Substitutions in a minibinder against a FeoA-like protein

The binder covers a largely nonpolar patch of strands, with an adjoining helix and loop, on the ferrous iron transporter FeoA-like domain-containing protein of Amedibacterium intestinale. All structures and binding outcomes here are computational estimates, and none has been measured.

Target sequence: MKNLYEIPFYQCVYVKEIHHHTAMKRRLMDLGFTIGSEIMPLMESISGNMRAFKVKGCVIALRKQDAMCIMVEEKRDGSV

Starting 75-residue minibinder: SEKERRRREKAEMRREVARLKRRVENEVKSPTKAFQARGFLEFVEDVVAHQDDLAQLMFQTEFLVRQVRKVIANS

A model of the two together, with the target as the first chain:
């Protein structure tokens, strides 16, 4: 199981687990990071500390540590 | 020179980031939307600090600032 920050650019993945504490988890879910949502990495900051992602038609920028807590899978349906 | 144009573009963008931070603070009431906008601004600051290619500097900052403006407009 991979975290979102290790996914190659332009590869679509799907949210499986969100390992943030309650407040950040709710914030991420409000931004579209819900179980089964499709995410695609778009670009990374020069320092490597930020990435931008496409999720639910919007672009969202996350810090590396925040993206690392989002576990993803390559299968569309979220089925095991 | 391209080096001087790069410096000028970086200085202009630093001023724009400062202005946008104030707008987010004053105009964006949703904590979730404020988090979204601040993430883009943090990304812009990284580009300004580290990007040495003029074309990439202009492209990346323009893209990211557009995202901030969308958040403010939708607030």
């Amino acid at each position: 199981m991979k975290n979102l920050y290790e996914i190659p650019f332009y590869q679509c993945v799907y949210v499986k687990e969100i390992h943030h504490h309650t407040a950040m988890k709710r914030r991420l879910m409000d931004l579209g990071f819900t179980i089964g949502s499709e995410i695609m990495p778009l670009m990374e900051s020069i320092s490597g500390n930020m990435r931008a992602f496409k999720v639910k038609g919007c672009v969202i920028a996350l810090r590396k540590q925040d993206a690392m807590c989002i576990m993803v899978e390559e299968k569309r349906d979220g089925s095991v | 020179s391209e080096k001087e144009r790069r410096r000028r573009e970086k200085a202009e963008m630093r001023r724009e980031v400062a202005r946008l931070k104030r707008r987010v603070e004053n105009e964006v009431k949703s904590p979730t939307k404020a988090f979204q906008a601040r993430g883009f601004l943090e990304f812009v600051e990284d580009v300004v600090a580290h990007q040495d290619d003029l074309a990439q500097l202009m492209f990346q900052t323009e893209f990211l600032v557009r995202q901030v403006r969308k958040v403010i407009a939708n607030s």

The binder's second helix runs from target Arg27 and Leu31 across the strands to the loop at Ser45, while its third helix covers target Met43 and Val59. Each step modifies the incumbent, the best design so far.

Step 1 combines Phe40His with Asp53Asn and is predicted to stabilize the complex. Histidine keeps the phenylalanine's contacts with target Val59, Ile60 and Ala61 and adds a hydrogen bond to the Val59 backbone. That bond is a plausible cause, since binder loop position 53 makes no steady contact. Both substitutions are kept.

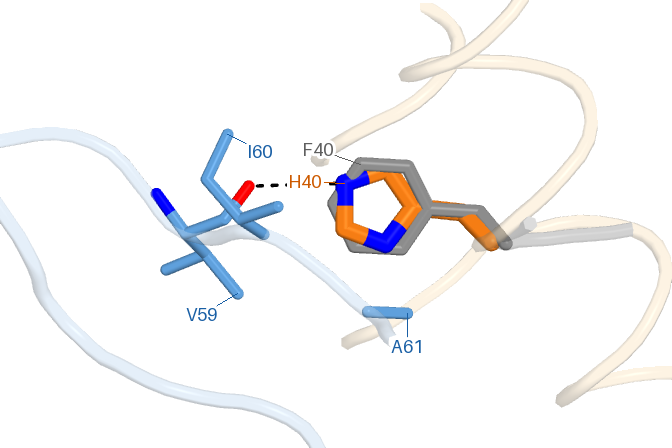
Phe40His is shown with the old side chain gray, the new one orange, and target Val59, Ile60 and Ala61 blue. The close-ups each come from a single predicted structure, whose polar contacts are dashed; only those that persist from model to model count as bonds in the text.

With Glu42Met and Phe43Tyr in step 2, computed binding goes down sharply. Methionine still touches target Met50 and Arg63 but cannot form glutamate's salt bridge to the arginine. Tyrosine loses the ring's contacts with target Glu44, Arg51 and Ala52. Either loss could be responsible.

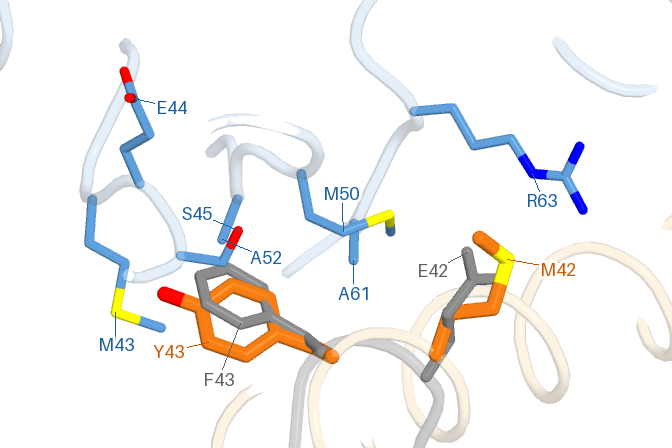
Phe43Tyr and Glu42Met appear with target Met43, Met50 and Arg63.

Step 3, Phe63Lys with Gln67Leu, is disfavored by the calculation. The phenylalanine lies against target Met43 and Val59, whereas lysine only grazes Val59. Leucine preserves glutamine's contact with that valine, so the lost nonpolar cover at binder position 63 is the likelier cause.

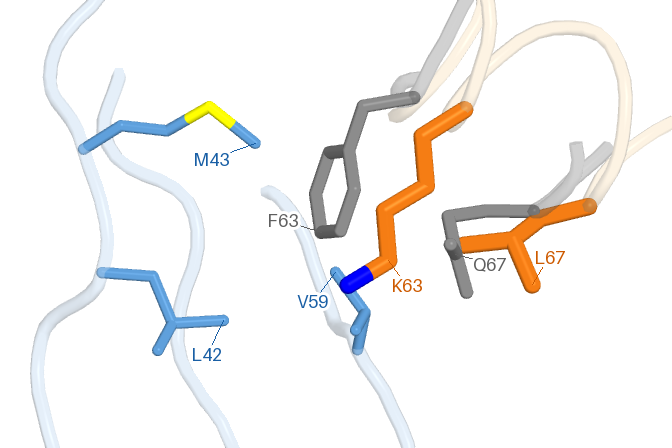
Phe63Lys and Gln67Leu are drawn with target Leu42, Met43 and Val59.

For Arg38Phe and Gly39Met in step 4, the predicted effect is positive. Glycine scarcely reaches the target, while methionine extends to target Met50, Ala61 and Arg63, probably filling a gap. Binder position 38 has no steady contact either way, though it may contribute indirectly. Both enter the incumbent.

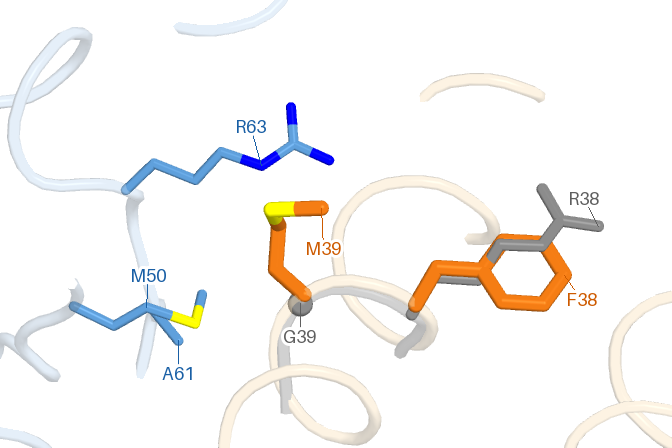
Gly39Met and Arg38Phe appear with target Met50, Ala61 and Arg63.

Step 5 introduces Glu9Phe and Glu62Asn, and computed binding goes up. Neither position, in the first and third helices respectively, steadily touches the target. Elsewhere, binder Gln36 gains a hydrogen bond to the target Val59 backbone while other contacts come and go, leaving no clear explanation. Both are carried forward.

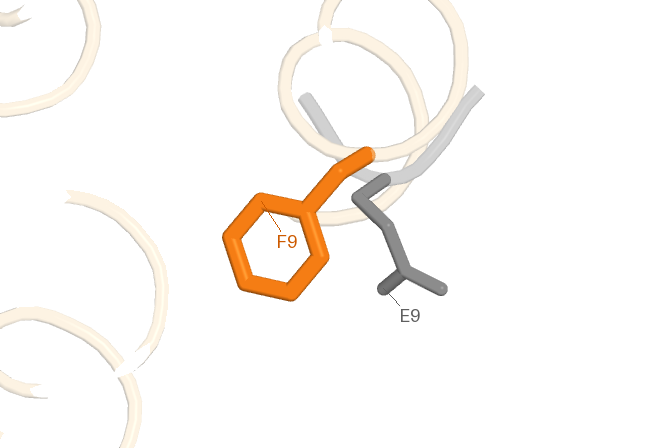
Glu9Phe is shown with no target residue close enough to draw.

Glu42Gln and Phe43Trp, in step 6, are predicted to destabilize the complex greatly. Glutamine retains glutamate's shape but loses the salt bridge to target Arg63. Tryptophan keeps the old ring's neighbors and adds target Ala61, yet binder Gln36 and His40 lose their hydrogen bonds to the target backbone, perhaps displaced by its bulk.

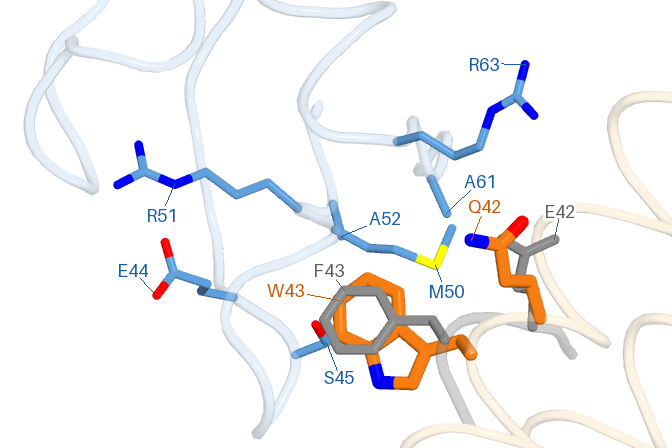
Phe43Trp and Glu42Gln are drawn with target Met50, Ala61 and Arg63.

Step 7 pairs Phe43Met with Gln51Asp and leaves computed binding about level. Methionine reaches most of the ring's partners, trading target Ala52 for Ala61, and aspartate maintains the binder loop's contact with target Ile46. A long, flexible nonpolar chain can apparently stand in for the ring. The incumbent is unchanged.

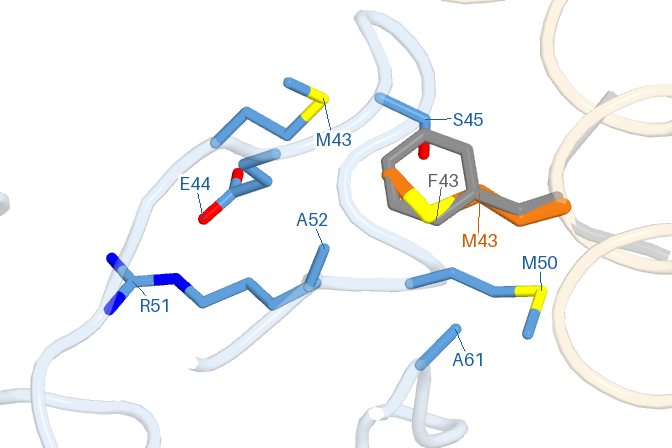
Phe43Met appears among target Met43, Met50, Ala52 and Ala61.

In step 8, Phe35His with Phe43Leu is strongly disfavored by the calculation. In the incumbent, Phe35 rests on target Arg27 and Leu31, and Phe43 sits between target Met43 and Met50. The variant cannot be placed reliably on the target, so its contacts offer no explanation.

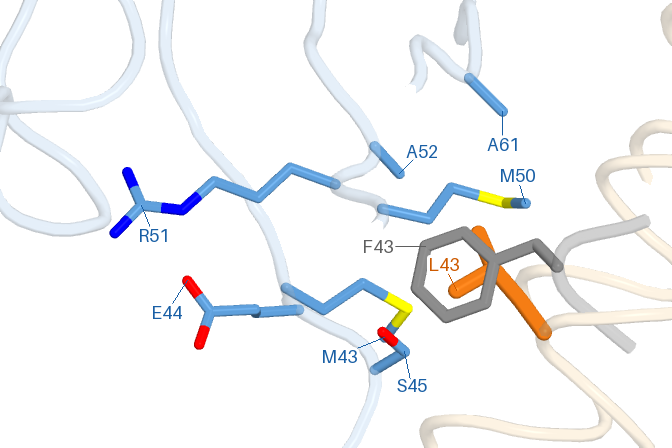
Phe43Leu is shown with target Met43, Ser45, Met50 and Ala52.

Phe35Tyr and Gln51Trp follow in step 9, with a large negative predicted effect. Tyrosine keeps the ring's contacts, reaches target Met24 and hydrogen-bonds to target Asp66, while tryptophan stays against target Ile46. These local contacts do not explain the drop, although others lapse, including that of binder Phe59 with target Met43.

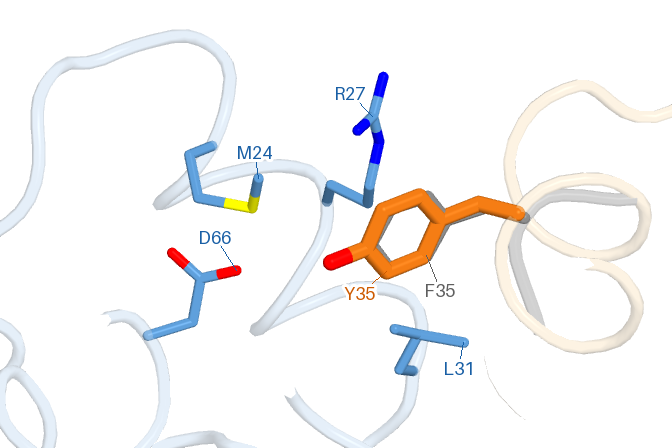
Phe35Tyr is drawn with target Met24, Arg27, Leu31 and Asp66.

Step 10 makes His40Asn and Phe43Leu, and computed binding goes down steeply. The shorter asparagine loses the hydrogen bond to the target Val59 backbone. Leucine gives up target Met43, Glu44, Arg51 and Ala52, and the binder shifts position. Both side chains may lack the reach of those they replace.

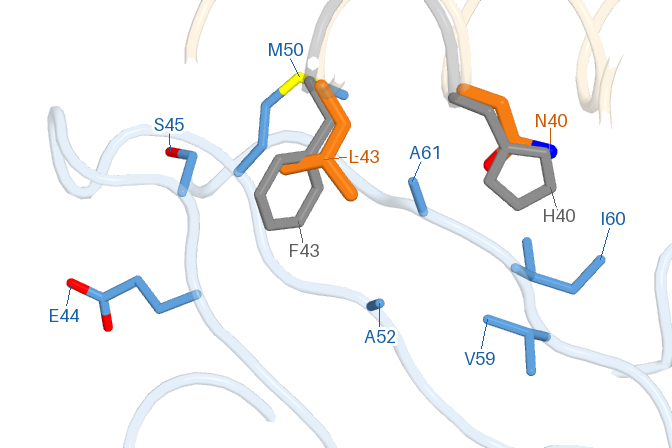
Phe43Leu and His40Asn appear with target Ser45, Met50, Val59 and Ala61.

The reversions Met39Gly and Asn62Glu in step 11 are predicted to destabilize the complex substantially. Glycine removes the side chain lying against target Ala61 and Arg63, presumably reopening a gap. Binder position 62 still has no steady contact, but nearby Phe59 and Gln60 disengage from target Met43, so either reversion may matter.

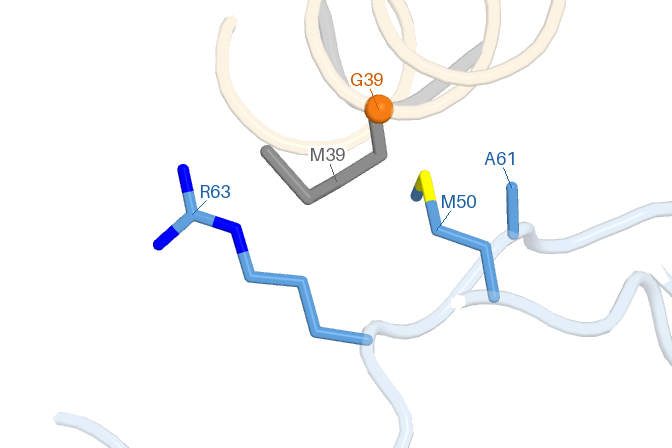
Met39Gly is shown beside target Met50, Ala61 and Arg63.

For step 12, Met39Lys with Phe63His, the predicted effect is strongly negative. Lysine keeps methionine's contacts but brings a positive charge close to target Arg63, which probably repels it. Histidine, smaller and more polar than phenylalanine, loses target Met43 and only brushes Val59.

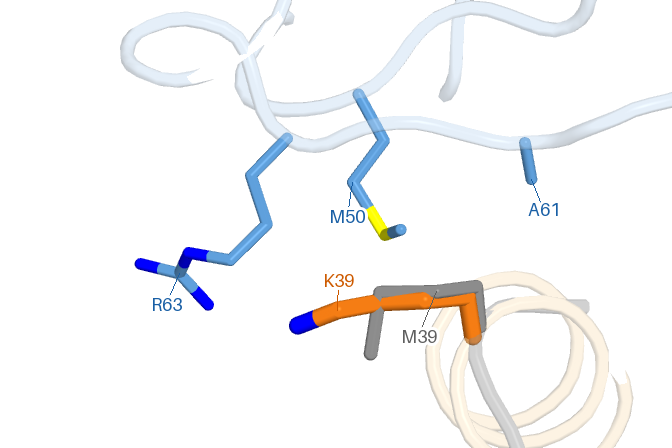
Met39Lys is drawn with target Met50, Ala61 and Arg63.

Phe59Asn and Phe63Tyr, in step 13, are disfavored by the calculation. Asparagine loses the ring's contact with target Met43, while tyrosine still covers target Met43 and Val59. Reduced burial of that methionine is a reasonable explanation, though the added hydroxyl may also carry a cost.

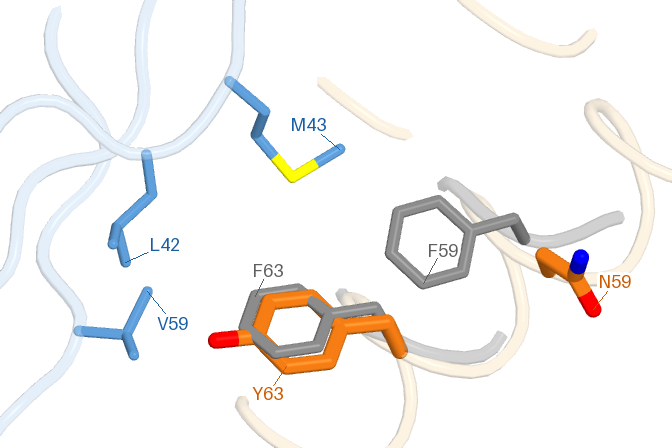
Phe63Tyr and Phe59Asn appear with target Leu42, Met43 and Val59.

With Gln36Arg and Met39Trp in step 14, computed binding goes down by a wide margin. Arginine stays against target Leu31 and Ile60 but lacks glutamine's hydrogen bond to the Val59 backbone. Tryptophan leaves target Arg63 and reaches Met24, Arg27 and Leu31, possibly crowding binder Phe35, which loses its contact with that leucine.

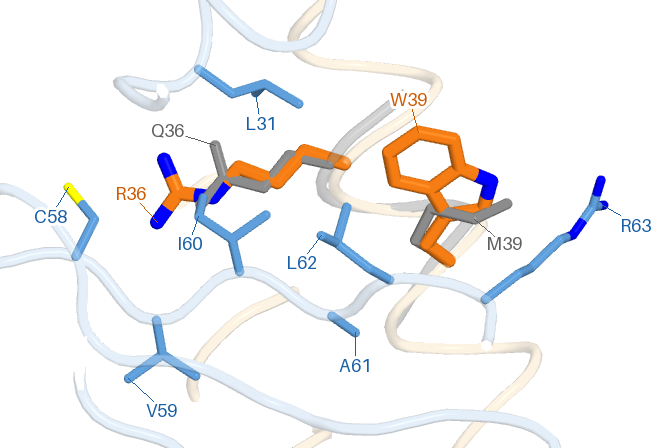
Met39Trp and Gln36Arg are shown with target Leu31, Val59, Ile60 and Ala61.

Step 15 combines Phe35Glu with Phe63Leu and is predicted to destabilize the complex severely. Glutamate loses target Leu31 and hardly meets Arg27 despite their opposite charges, suggesting that this site suits a nonpolar ring better than an acid. Leucine retains contact with target Met43 and Val59, though it offers less surface than phenylalanine.

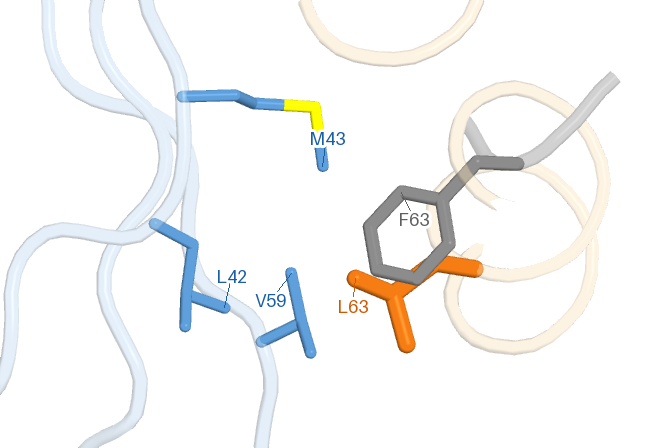
Phe63Leu is drawn beside target Leu42, Met43 and Val59.

Met39Phe and Gln51Asn have a negative predicted effect in step 16. Phenylalanine touches target Ala61 and Arg63 as methionine does, and asparagine keeps glutamine's contact with target Ile46. The contacts leave the result unexplained, though a rigid ring may fit less well than a flexible chain.

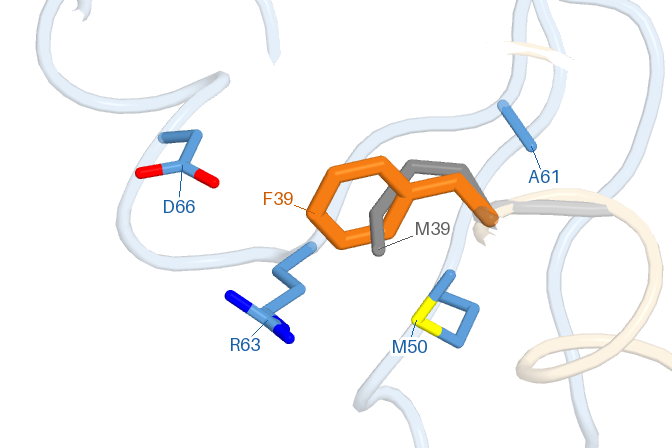
Met39Phe appears with target Met50, Ala61, Arg63 and Asp66.

Step 17, Gln36Asn with Phe43Tyr, is disfavored by the calculation. The shorter asparagine loses target Ile60 and the hydrogen bond to the Val59 backbone. Tyrosine here keeps the ring's contacts and hydrogen-bonds to the backbone of target Glu44 and Ser45. Those bonds apparently fail to offset the shortened amide or the cost of burying a hydroxyl.

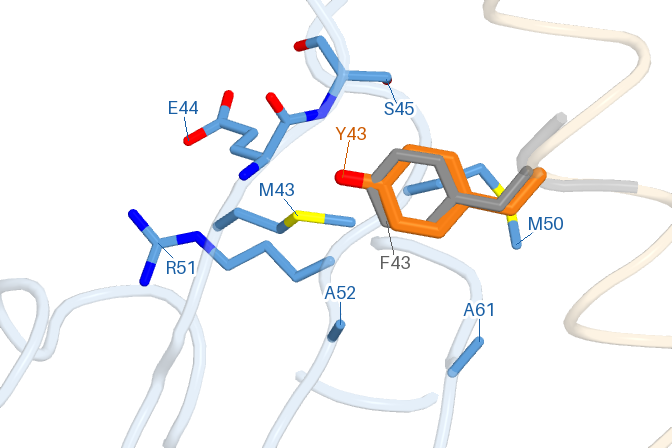
Phe43Tyr is shown with target Met43, Glu44, Ser45 and Met50.

The best design overall is the incumbent from step 5, carrying Glu9Phe, Arg38Phe, Gly39Met, Phe40His, Asp53Asn and Glu62Asn. Its computed binding is far better than that of the starting design, and its interface is confidently predicted.

Final sequence: SEKERRRRFKAEMRREVARLKRRVENEVKSPTKAFQAFMHLEFVEDVVAHQDNLAQLMFQTNFLVRQVRKVIANS

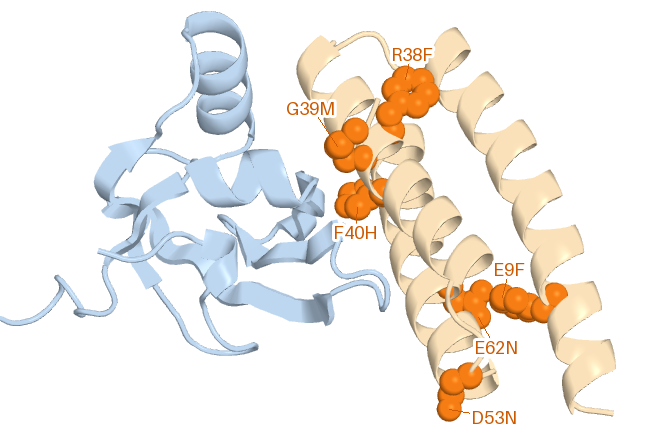
The final complex is shown with the target pale blue, the binder pale orange, and side chains that differ from the start as orange spheres.

Because substitutions come in pairs, preferences at single positions are inferences. The predictions favor a nonpolar binder face, with Phe35 on target Arg27 and Leu31, Met39 against target Ala61 and Arg63, and phenylalanine or methionine at position 43 between target Met43 and Met50. In the third helix, they favor Phe59 and Phe63 over target Met43, with Phe63 also covering Val59. The preferred polar residues are Gln36 and His40, long enough to hydrogen-bond to the target Val59 backbone, and an acidic Glu42 opposite target Arg63.

The predictions disfavor designs that neutralize binder position 42, shorten 36 or 40, or make 35, 59 or 63 more polar. They also disfavor those with glycine, lysine or an aromatic ring at 39, or with leucine, tyrosine or tryptophan at 43, even where the new side chain adds contacts.